The starting design, a 94-residue minibinder, lay with its first strand paired along a strand of its target, the UPF0102 protein TAO_0215 from Gammaproteobacteria.

Target sequence: MKRETSYNKGRQAEHLARDYLQTQGLRLTQCNYRCYFGEIDLIMEDSKNLIFVEVRYRRNGRFGHAIESITATKRSRLITTAQHYLQQAKVGQNKPCRFDVVGVTLEPAGTYNIIWLQDAFRAD

Starting sequence: MPRPTARLRDARIRQSHLTLDGAARRLEVRYDLEIEDDRGRIIRDELVVEANRDPATGEVTARIIDMDGDAARALDPDGKRELADRARAILRKL

Predicted complex (target, then binder):
């Protein structure tokens, strides 16, 4: 009997989100970036933007806005972590950046929903 | 008589919602629009396109399902068609 934990489903959701974003023309720059201040699930880019992505997994699929539950604390950590990434990377620092959220729900019957909210919050 | 000629200046996808149920594919794209009205004013508005992929034929169709403001309703047909075409193109890649 295999136990499927919240952690394992979160990793599955990140793979689904990454694959979805890539089919929409974004390139993966890095995943699971970590520093002292926090972590970023996906760092993607297109021709115009560097895009920091928070991936949220939800079991029941009940929300029309999958991203409404991101706390002010989580947003602050994402912003600080992104600033650290930009300082370290040096290349692309002149490129505009934004923060996106991808909500993934997977129902037992095999139906899943991917909600991609672009420019979900501002760094200021 | 309203003969507004409102032109699409910019459209950004604010949100997309992909539903996968077996072979069926449904995509909703919510656009944030900048529209220039016939007086040259820039008006921000919102428009939603629904695209569907027929699981039997693979045919992708799209239709506008929500135009919340007067400016979106006054958008010229070419602008509306462009937004529908973008949604279809997204769904065809999936």
């Amino acid at each position: 009997m295999k136990r499927e934990t919240s952690y394992n489903k979160g990793r599955q959701a990140e793979h689904l989100a990454r694959d979805y974003l890539q089919t929409q023309g974004l390139r993966l720059t890095q995943c699971n970036y970590r520093c002292y201040f926090g972590e970023i699930d996906l760092i993607m880019e297109d021709s115009k933007n560097l895009i920091f992505v928070e991936v949220r997994y939800r079991r029941n699929g009940r929300f029309g806005h999958a991203i409404e539950s991101i706390t002010a604390t989580k947003r602050s950590r994402l912003i600080t972590t992104a600033q650290h990434y930009l300082q370290q990377a040096k290349v692309g620092q002149n490129k505009p950046c934004r923060f996106d959220v991808v909500g993934v729900t997977l129902e037992p019957a095999g139906t899943y929903n991917i909600i991609w909210l672009q420019d979900a919050f501002r760094a200021d | 008589m309203p003969r507004p000629t409102a032109r699409l200046r910019d459209a950004r996808i604010r949100q997309s919602h992909l539903t996968l149920d077996g072979a069926a594919r449904r995509l909703e794209v919510r656009y944030d629009l900048e529209i220039e009205d016939d007086r040259g004013r820039i008006i921000r508005d919102e428009l939603v396109v629904e695209a569907n992929r027929d699981p039997a034929t693979g045919e992708v169709t799209a239709r506008i399902i929500d135009m919340d403001g007067d400016a979106a309703r006054a958008l010229d047909p070419d602008g509306k068609r462009e937004l529908a075409d973008r949604a279809r193109a997204i769904l065809r890649k999936l």

Binder Arg14, Ser16, Leu18 and Leu20 made backbone hydrogen bonds with target Gln118, Trp116, Ile114 and Tyr112, respectively. The binder's last residue, Leu94, rested against Tyr20 and Thr23 on a target helix. All structures here were modeled, and every statement about binding is a prediction drawn from them, not a measurement.

## Design 1

Mutating leucine 20 to isoleucine raised predicted affinity greatly. Both residues packed against target Tyr112 and paired with its backbone, so the contacts did not explain the gain. Isoleucine branches at its beta carbon and favors strands, which may have steadied the pairing. This became the parent sequence.

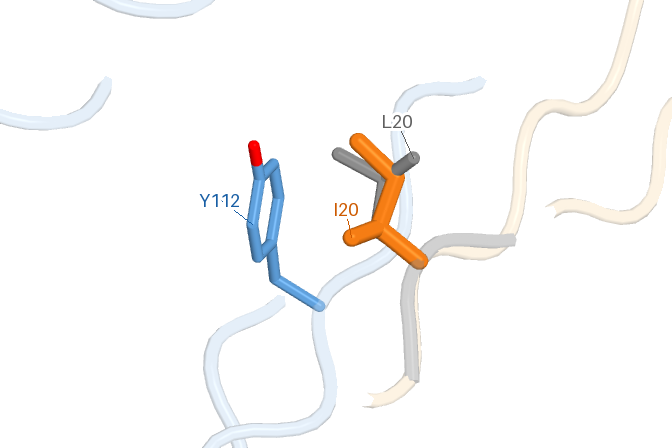
Leucine 20 to isoleucine beside target Tyr112, with the old side chain gray, the new one orange and the target blue. Only one of the repeated predictions is pictured each time, with dashes for its possible hydrogen bonds; the text follows the consensus of the predictions, so the two can differ.

## Design 2

With glutamate 46 to glutamine and leucine 94 to valine, computed binding went up. Position 46, on the third strand, had no lasting target contact in either form. The smaller Val94 kept target Tyr20 but left Thr23, while binder Ile90 gained packing and a backbone hydrogen bond with target Gln24. The binder's second helix may have settled closer, though neither mutation was tested alone. Both were carried into the parent sequence.

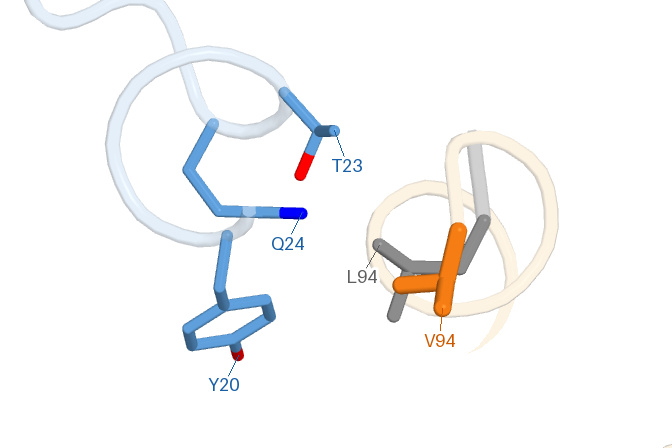
Leucine 94 to valine, with target Tyr20, Thr23 and Gln24.

## Design 3

Arginine 14 to lysine with histidine 17 to threonine left predicted affinity about the same. Lys14, also long and positive, reproduced arginine's contacts with target Leu117, Gln118 and Asp119. Thr17 kept target Ile115 but lost Phe63 and Asn113, suggesting that those histidine contacts were dispensable. Neither mutation was retained.

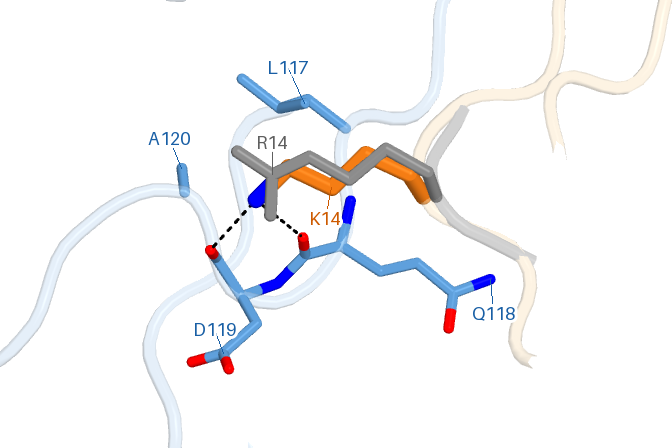
Arginine 14 to lysine, with target Leu117, Gln118 and Asp119.

## Design 4

The design carrying leucine 18 to arginine and lysine 93 to phenylalanine ranked far lower. It could not be placed reliably on the target. Leu18 had packed against target Tyr20 and Ile114, whereas Lys93, on the second helix, only grazed target Thr23 and Gln24. A charge in that hydrophobic patch seemed the likelier cause, but the mutations were not separated.

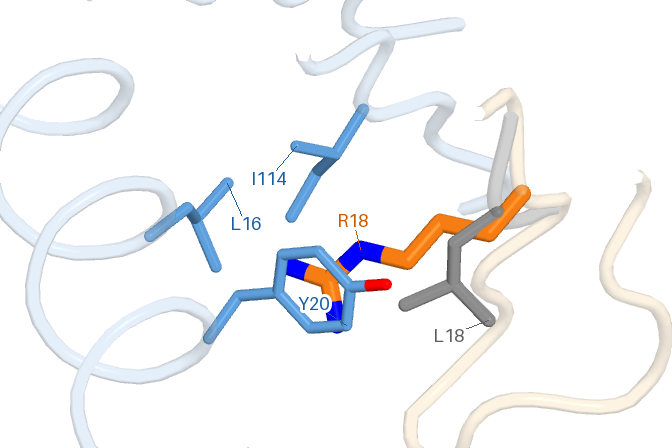
Leucine 18 to arginine, overlaid on the parent's pose, with target Leu16, Tyr20 and Ile114.

## Design 5

Computed binding held steady when isoleucine 90 was changed to valine. Although smaller, this second-helix residue still touched target Gln24 and hydrogen-bonded to it through the backbone, so the extra methyl group apparently added little. The parent sequence kept Ile90.

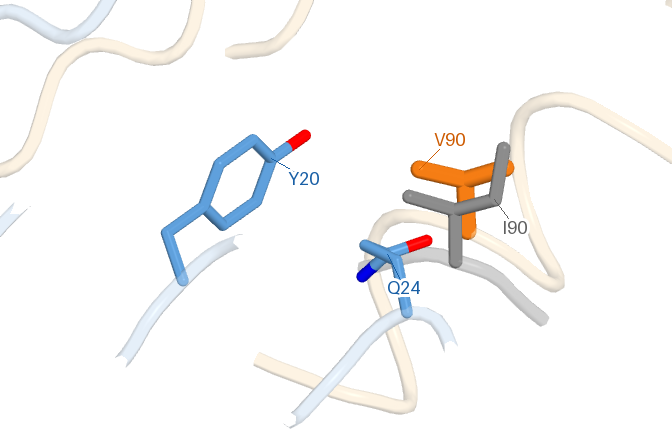
Isoleucine 90 to valine, near target Tyr20 and Gln24.

## Design 6

Threonine 19 to serine plus isoleucine 20 to tyrosine was expected to give a weaker binder. Ser19 preserved the hydrogen bond to target Asn113, and the new tyrosine still paired and packed with target Tyr112, but binder Ile90 lost its bond to target Gln24. Both mutations removed beta branching, which may have loosened the strand.

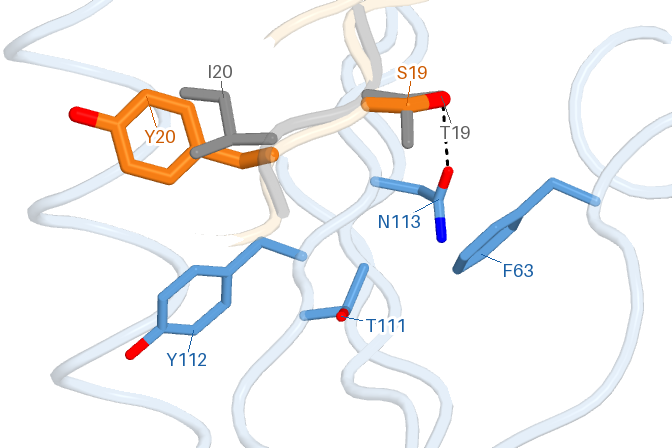
Threonine 19 to serine and isoleucine 20 to tyrosine, with target Phe63, Thr111, Tyr112 and Asn113.

## Design 7

Histidine 17 to threonine with isoleucine 20 to leucine lowered predicted affinity. Thr17 again gave up target Phe63 and Asn113, while Leu20 maintained the contacts with target Tyr112. Since Thr17 was tolerated in design 3, and design 1 had isolated the preference for isoleucine, the return to leucine was the more probable cause.

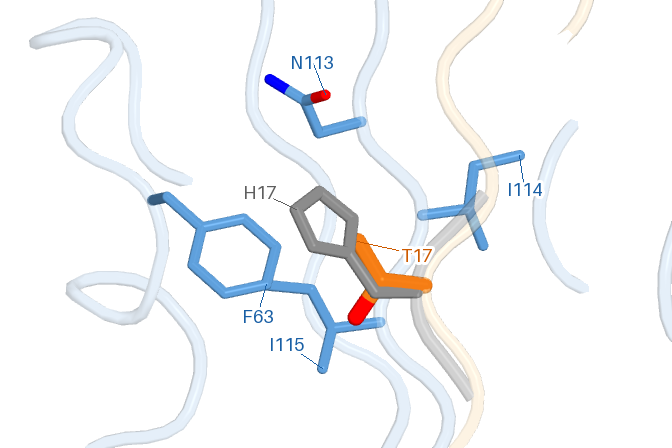
Histidine 17 to threonine, with target Phe63, Asn113 and Ile115.

## Design 8

Changing isoleucine 13 to valine made little difference to the ranking. Either side chain, just ahead of the paired stretch of the first strand, leaned on target Gln118, so the shorter one seemed sufficient. It was not carried forward.

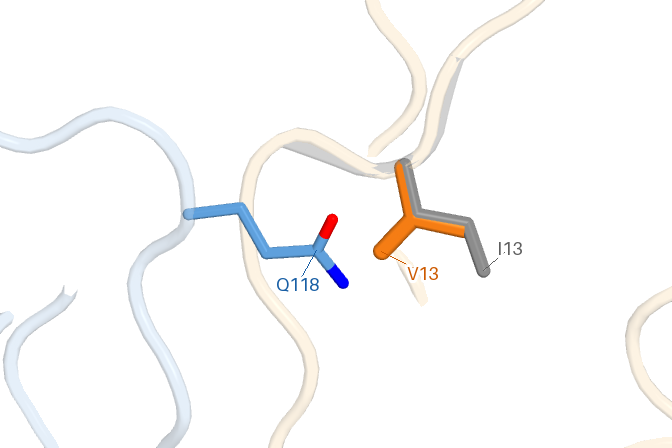
Isoleucine 13 to valine, beside target Gln118.

## Design 9

With glutamine 15 to valine and threonine 19 to tryptophan, the design was predicted to bind more weakly. Val15 still lay against target Ile115. Trp19 replaced the hydrogen bond to target Asn113 with packing, and binder Leu18 no longer packed against target Ile114. The bulky ring may have disturbed its neighbor, though valine could have contributed.

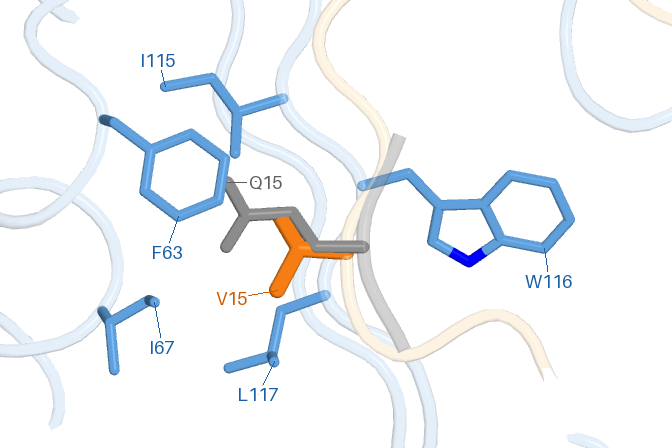
Glutamine 15 to valine, with target Phe63, Ile67, Ile115 and Leu117.

## Design 10

Serine 16 to phenylalanine sent computed binding sharply down. Ser16 had paired with the backbone of target Trp116, and the variant had no dependable bound arrangement. A large ring probably could not fit there while the strands stayed close enough to pair.

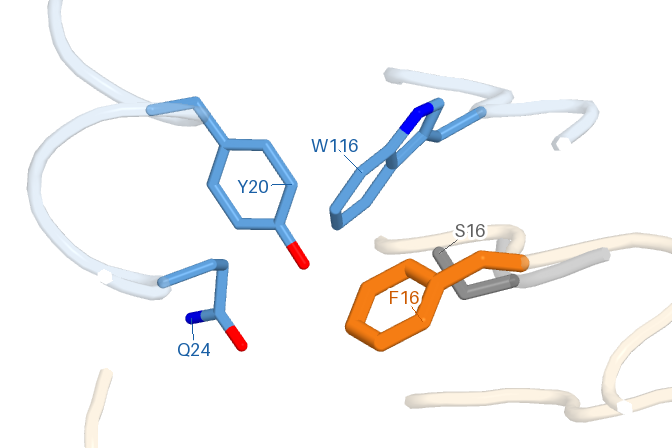
Serine 16 to phenylalanine, overlaid on the parent's pose, with target Tyr20, Gln24 and Trp116.

## Design 11

Arginine 14 to tyrosine together with histidine 17 to tyrosine ranked lower. Tyr14 kept its backbone pairing but lost target Leu117 and the side-chain bonds to the Gln118 and Asp119 backbone. Binder Ile13 also left target Gln118. Tyr17 traded target Phe63 for Gly64 and His65, and binder Gln15 reached target His65 and Leu117. The new contacts apparently failed to offset the losses.

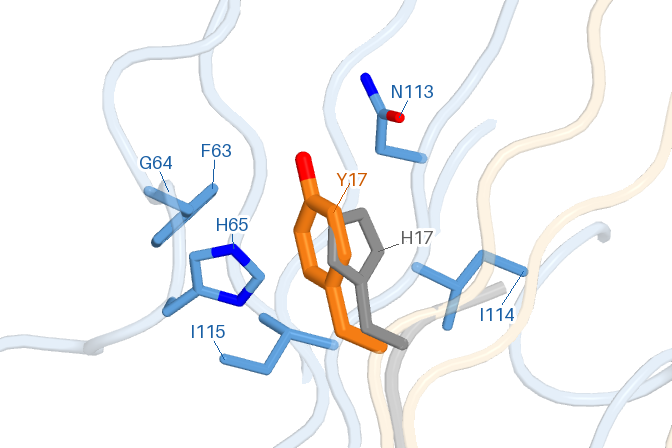
Histidine 17 to tyrosine, with target Phe63, Gly64, His65, Asn113 and Ile115.

## Design 12

Predicted affinity was essentially unchanged by isoleucine 13 to threonine. The polar, similarly branched residue still packed against target Gln118, suggesting that this contact did not require a fully hydrophobic partner. The parent sequence stayed as it was.

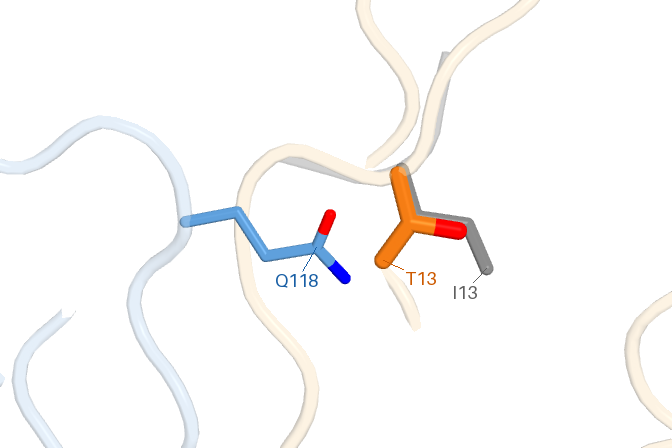
Isoleucine 13 to threonine, beside target Gln118.

## Design 13

Arginine 14 to histidine ranked level with the parent sequence and was not adopted. His14 retained packing with target Leu117 and pairing with Gln118, and binder Gln15 also reached Leu117. Arginine's side-chain hydrogen bonds disappeared, so they were either minor or compensated by that added packing.

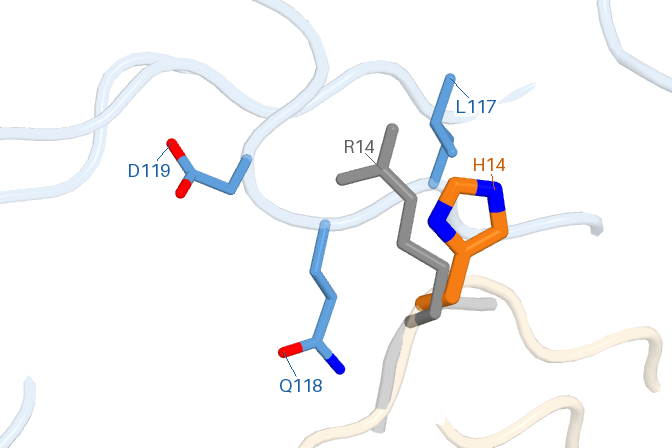
Arginine 14 to histidine, with target Leu117, Gln118 and Asp119.

## Design 14

Isoleucine 13 to tyrosine was expected to make a weaker binder. Tyr13 added packing with target Trp116 and a backbone hydrogen bond to Gln118, and binder Lys93 met target Thr23. However, binder Arg14 lost target Leu117 and its side-chain bond to Gln118. The ring may have won its contacts at its neighbor's expense.

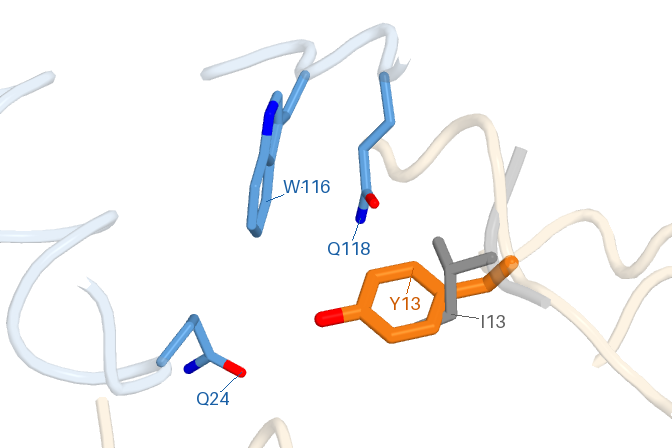
Isoleucine 13 to tyrosine, with target Gln24, Trp116 and Gln118.

## Design 15

Computed binding barely moved with glutamine 15 to methionine. The flexible, nonpolar side chain kept target Ile115 and extended to Glu68 and Leu117. The broader contact brought no evident benefit, and the parent sequence kept Gln15.

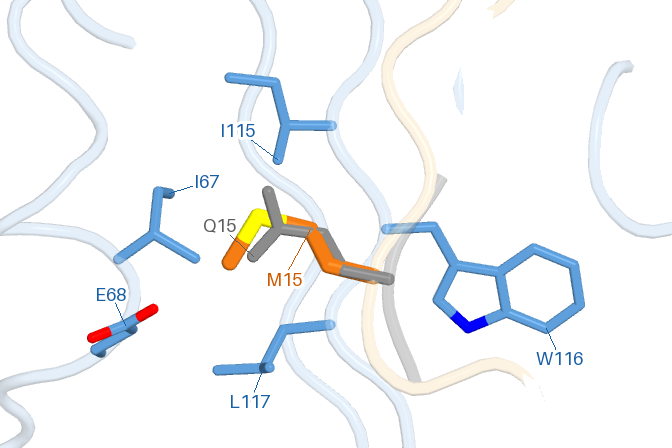
Glutamine 15 to methionine, with target Glu68, Ile115 and Leu117.

## Design 16

Predicted affinity was lower with arginine 12 to asparagine and valine 94 to tyrosine. Neither residue at position 12, on the first strand, consistently touched the target. Tyr94 contacted target Thr23 as well as Tyr20, while binder Asp21 lost its packing with target Thr111. As in design 2, the smaller terminal residue seemed preferable, but again it was not tested alone.

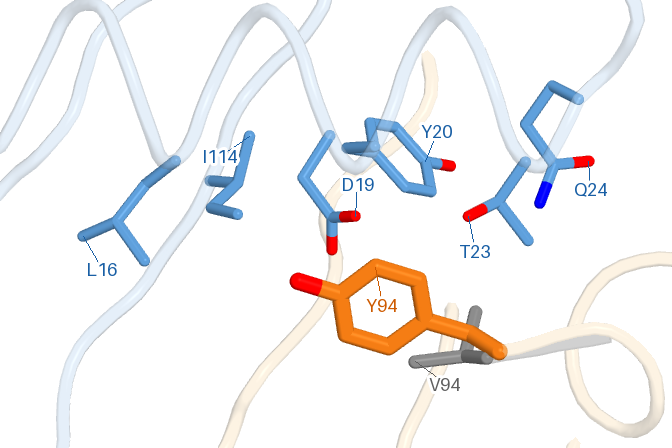
Valine 94 to tyrosine, with target Asp19, Tyr20, Thr23 and Gln24.

## Design 17

After mutation of isoleucine 20 to serine, the design was predicted to bind far more weakly. No trustworthy placement emerged. Serine offers little nonpolar surface and favors strands less, so both the packing and the pairing with target Tyr112 may have suffered.

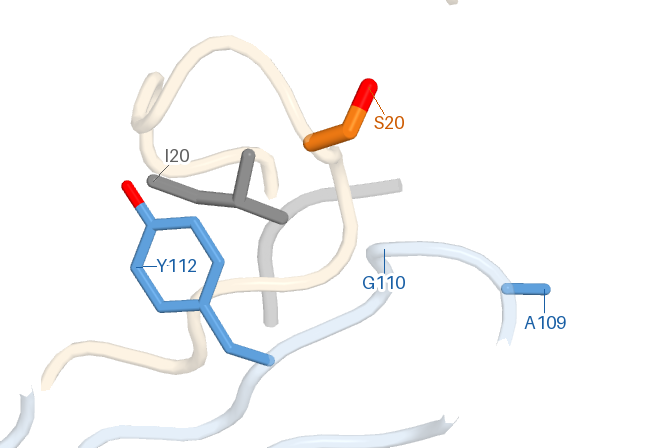
Isoleucine 20 to serine, overlaid on the parent's pose, with target Ala109, Gly110 and Tyr112.

## Design 18

Serine 16 to valine combined with threonine 19 to tryptophan ranked much lower. Val16 stayed paired with target Trp116 and now packed against it, while Trp19 again lacked the bond to target Asn113. Binder Leu18 and Ile90 lost their packing with target Ile114 and Gln24, respectively. The drop exceeded that of design 9, hinting that even valine crowded position 16.

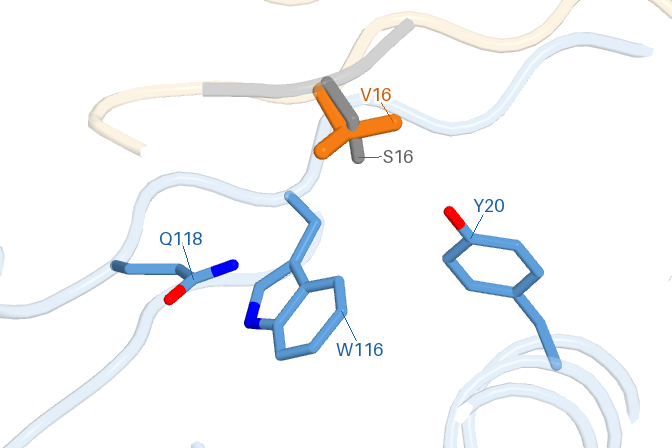
Serine 16 to valine, with target Tyr20, Trp116 and Gln118.

## Design 19

Computed binding fell steeply with threonine 19 to isoleucine and isoleucine 20 to glutamine. The binder's position became uncertain. Ile19 lacked a hydroxyl to offer target Asn113, and Gln20 put a polar group where isoleucine had met target Tyr112. Either could have mattered, although the latter echoed design 17.

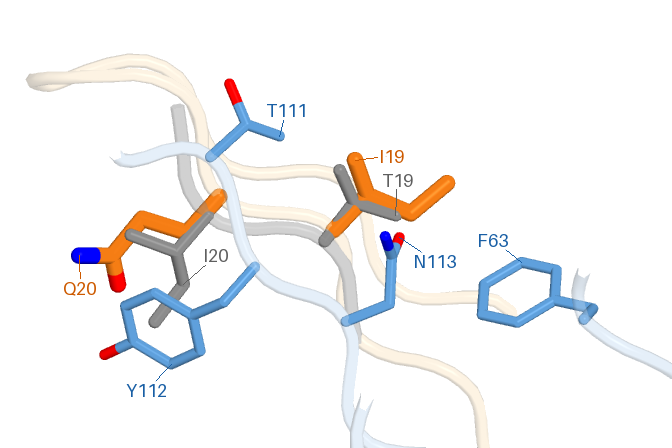
Threonine 19 to isoleucine and isoleucine 20 to glutamine, overlaid on the parent's pose, with target Phe63, Thr111, Tyr112 and Asn113.

## What the predictions favored

Design 2 was the best overall, carrying Ile20, Gln46 and Val94. It was predicted to bind far more tightly than the starting design, with a confidently modeled interface.

Final sequence: MPRPTARLRDARIRQSHLTIDGAARRLEVRYDLEIEDDRGRIIRDQLVVEANRDPATGEVTARIIDMDGDAARALDPDGKRELADRARAILRKV

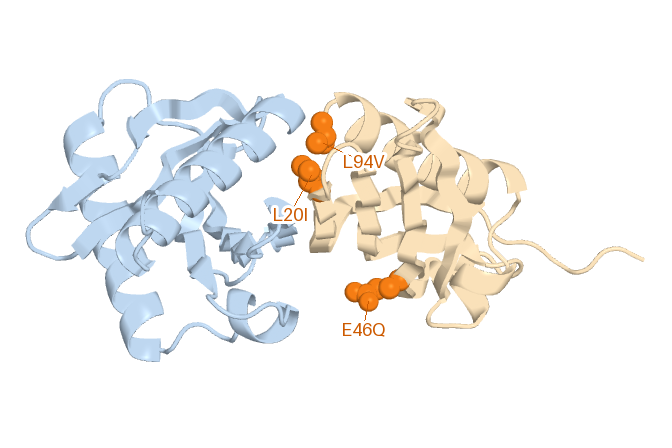
The final complex, with the target pale blue, the binder pale orange and side chains that differ from the start as orange spheres.

The predictions favored a binder strand paired with the target from Tyr112 to Gln118. Along the binder, they preferred hydrophobic, beta-branched isoleucine at position 20 and small serine at 16. Combined mutations also pointed to a nonpolar residue at 18 against target Tyr20 and Ile114, threonine at 19 for target Asn113, and a compact residue at 94, with isoleucine or valine at 90 meeting target Gln24.

Binder positions 13, 14, 15 and 17 were more forgiving, although designs in which residue 14 lost target Leu117 ranked lower. The changes to avoid were a polar residue at 20 and a large ring at 13 or 16, and, less certainly, a charge at 18 or tryptophan at 19.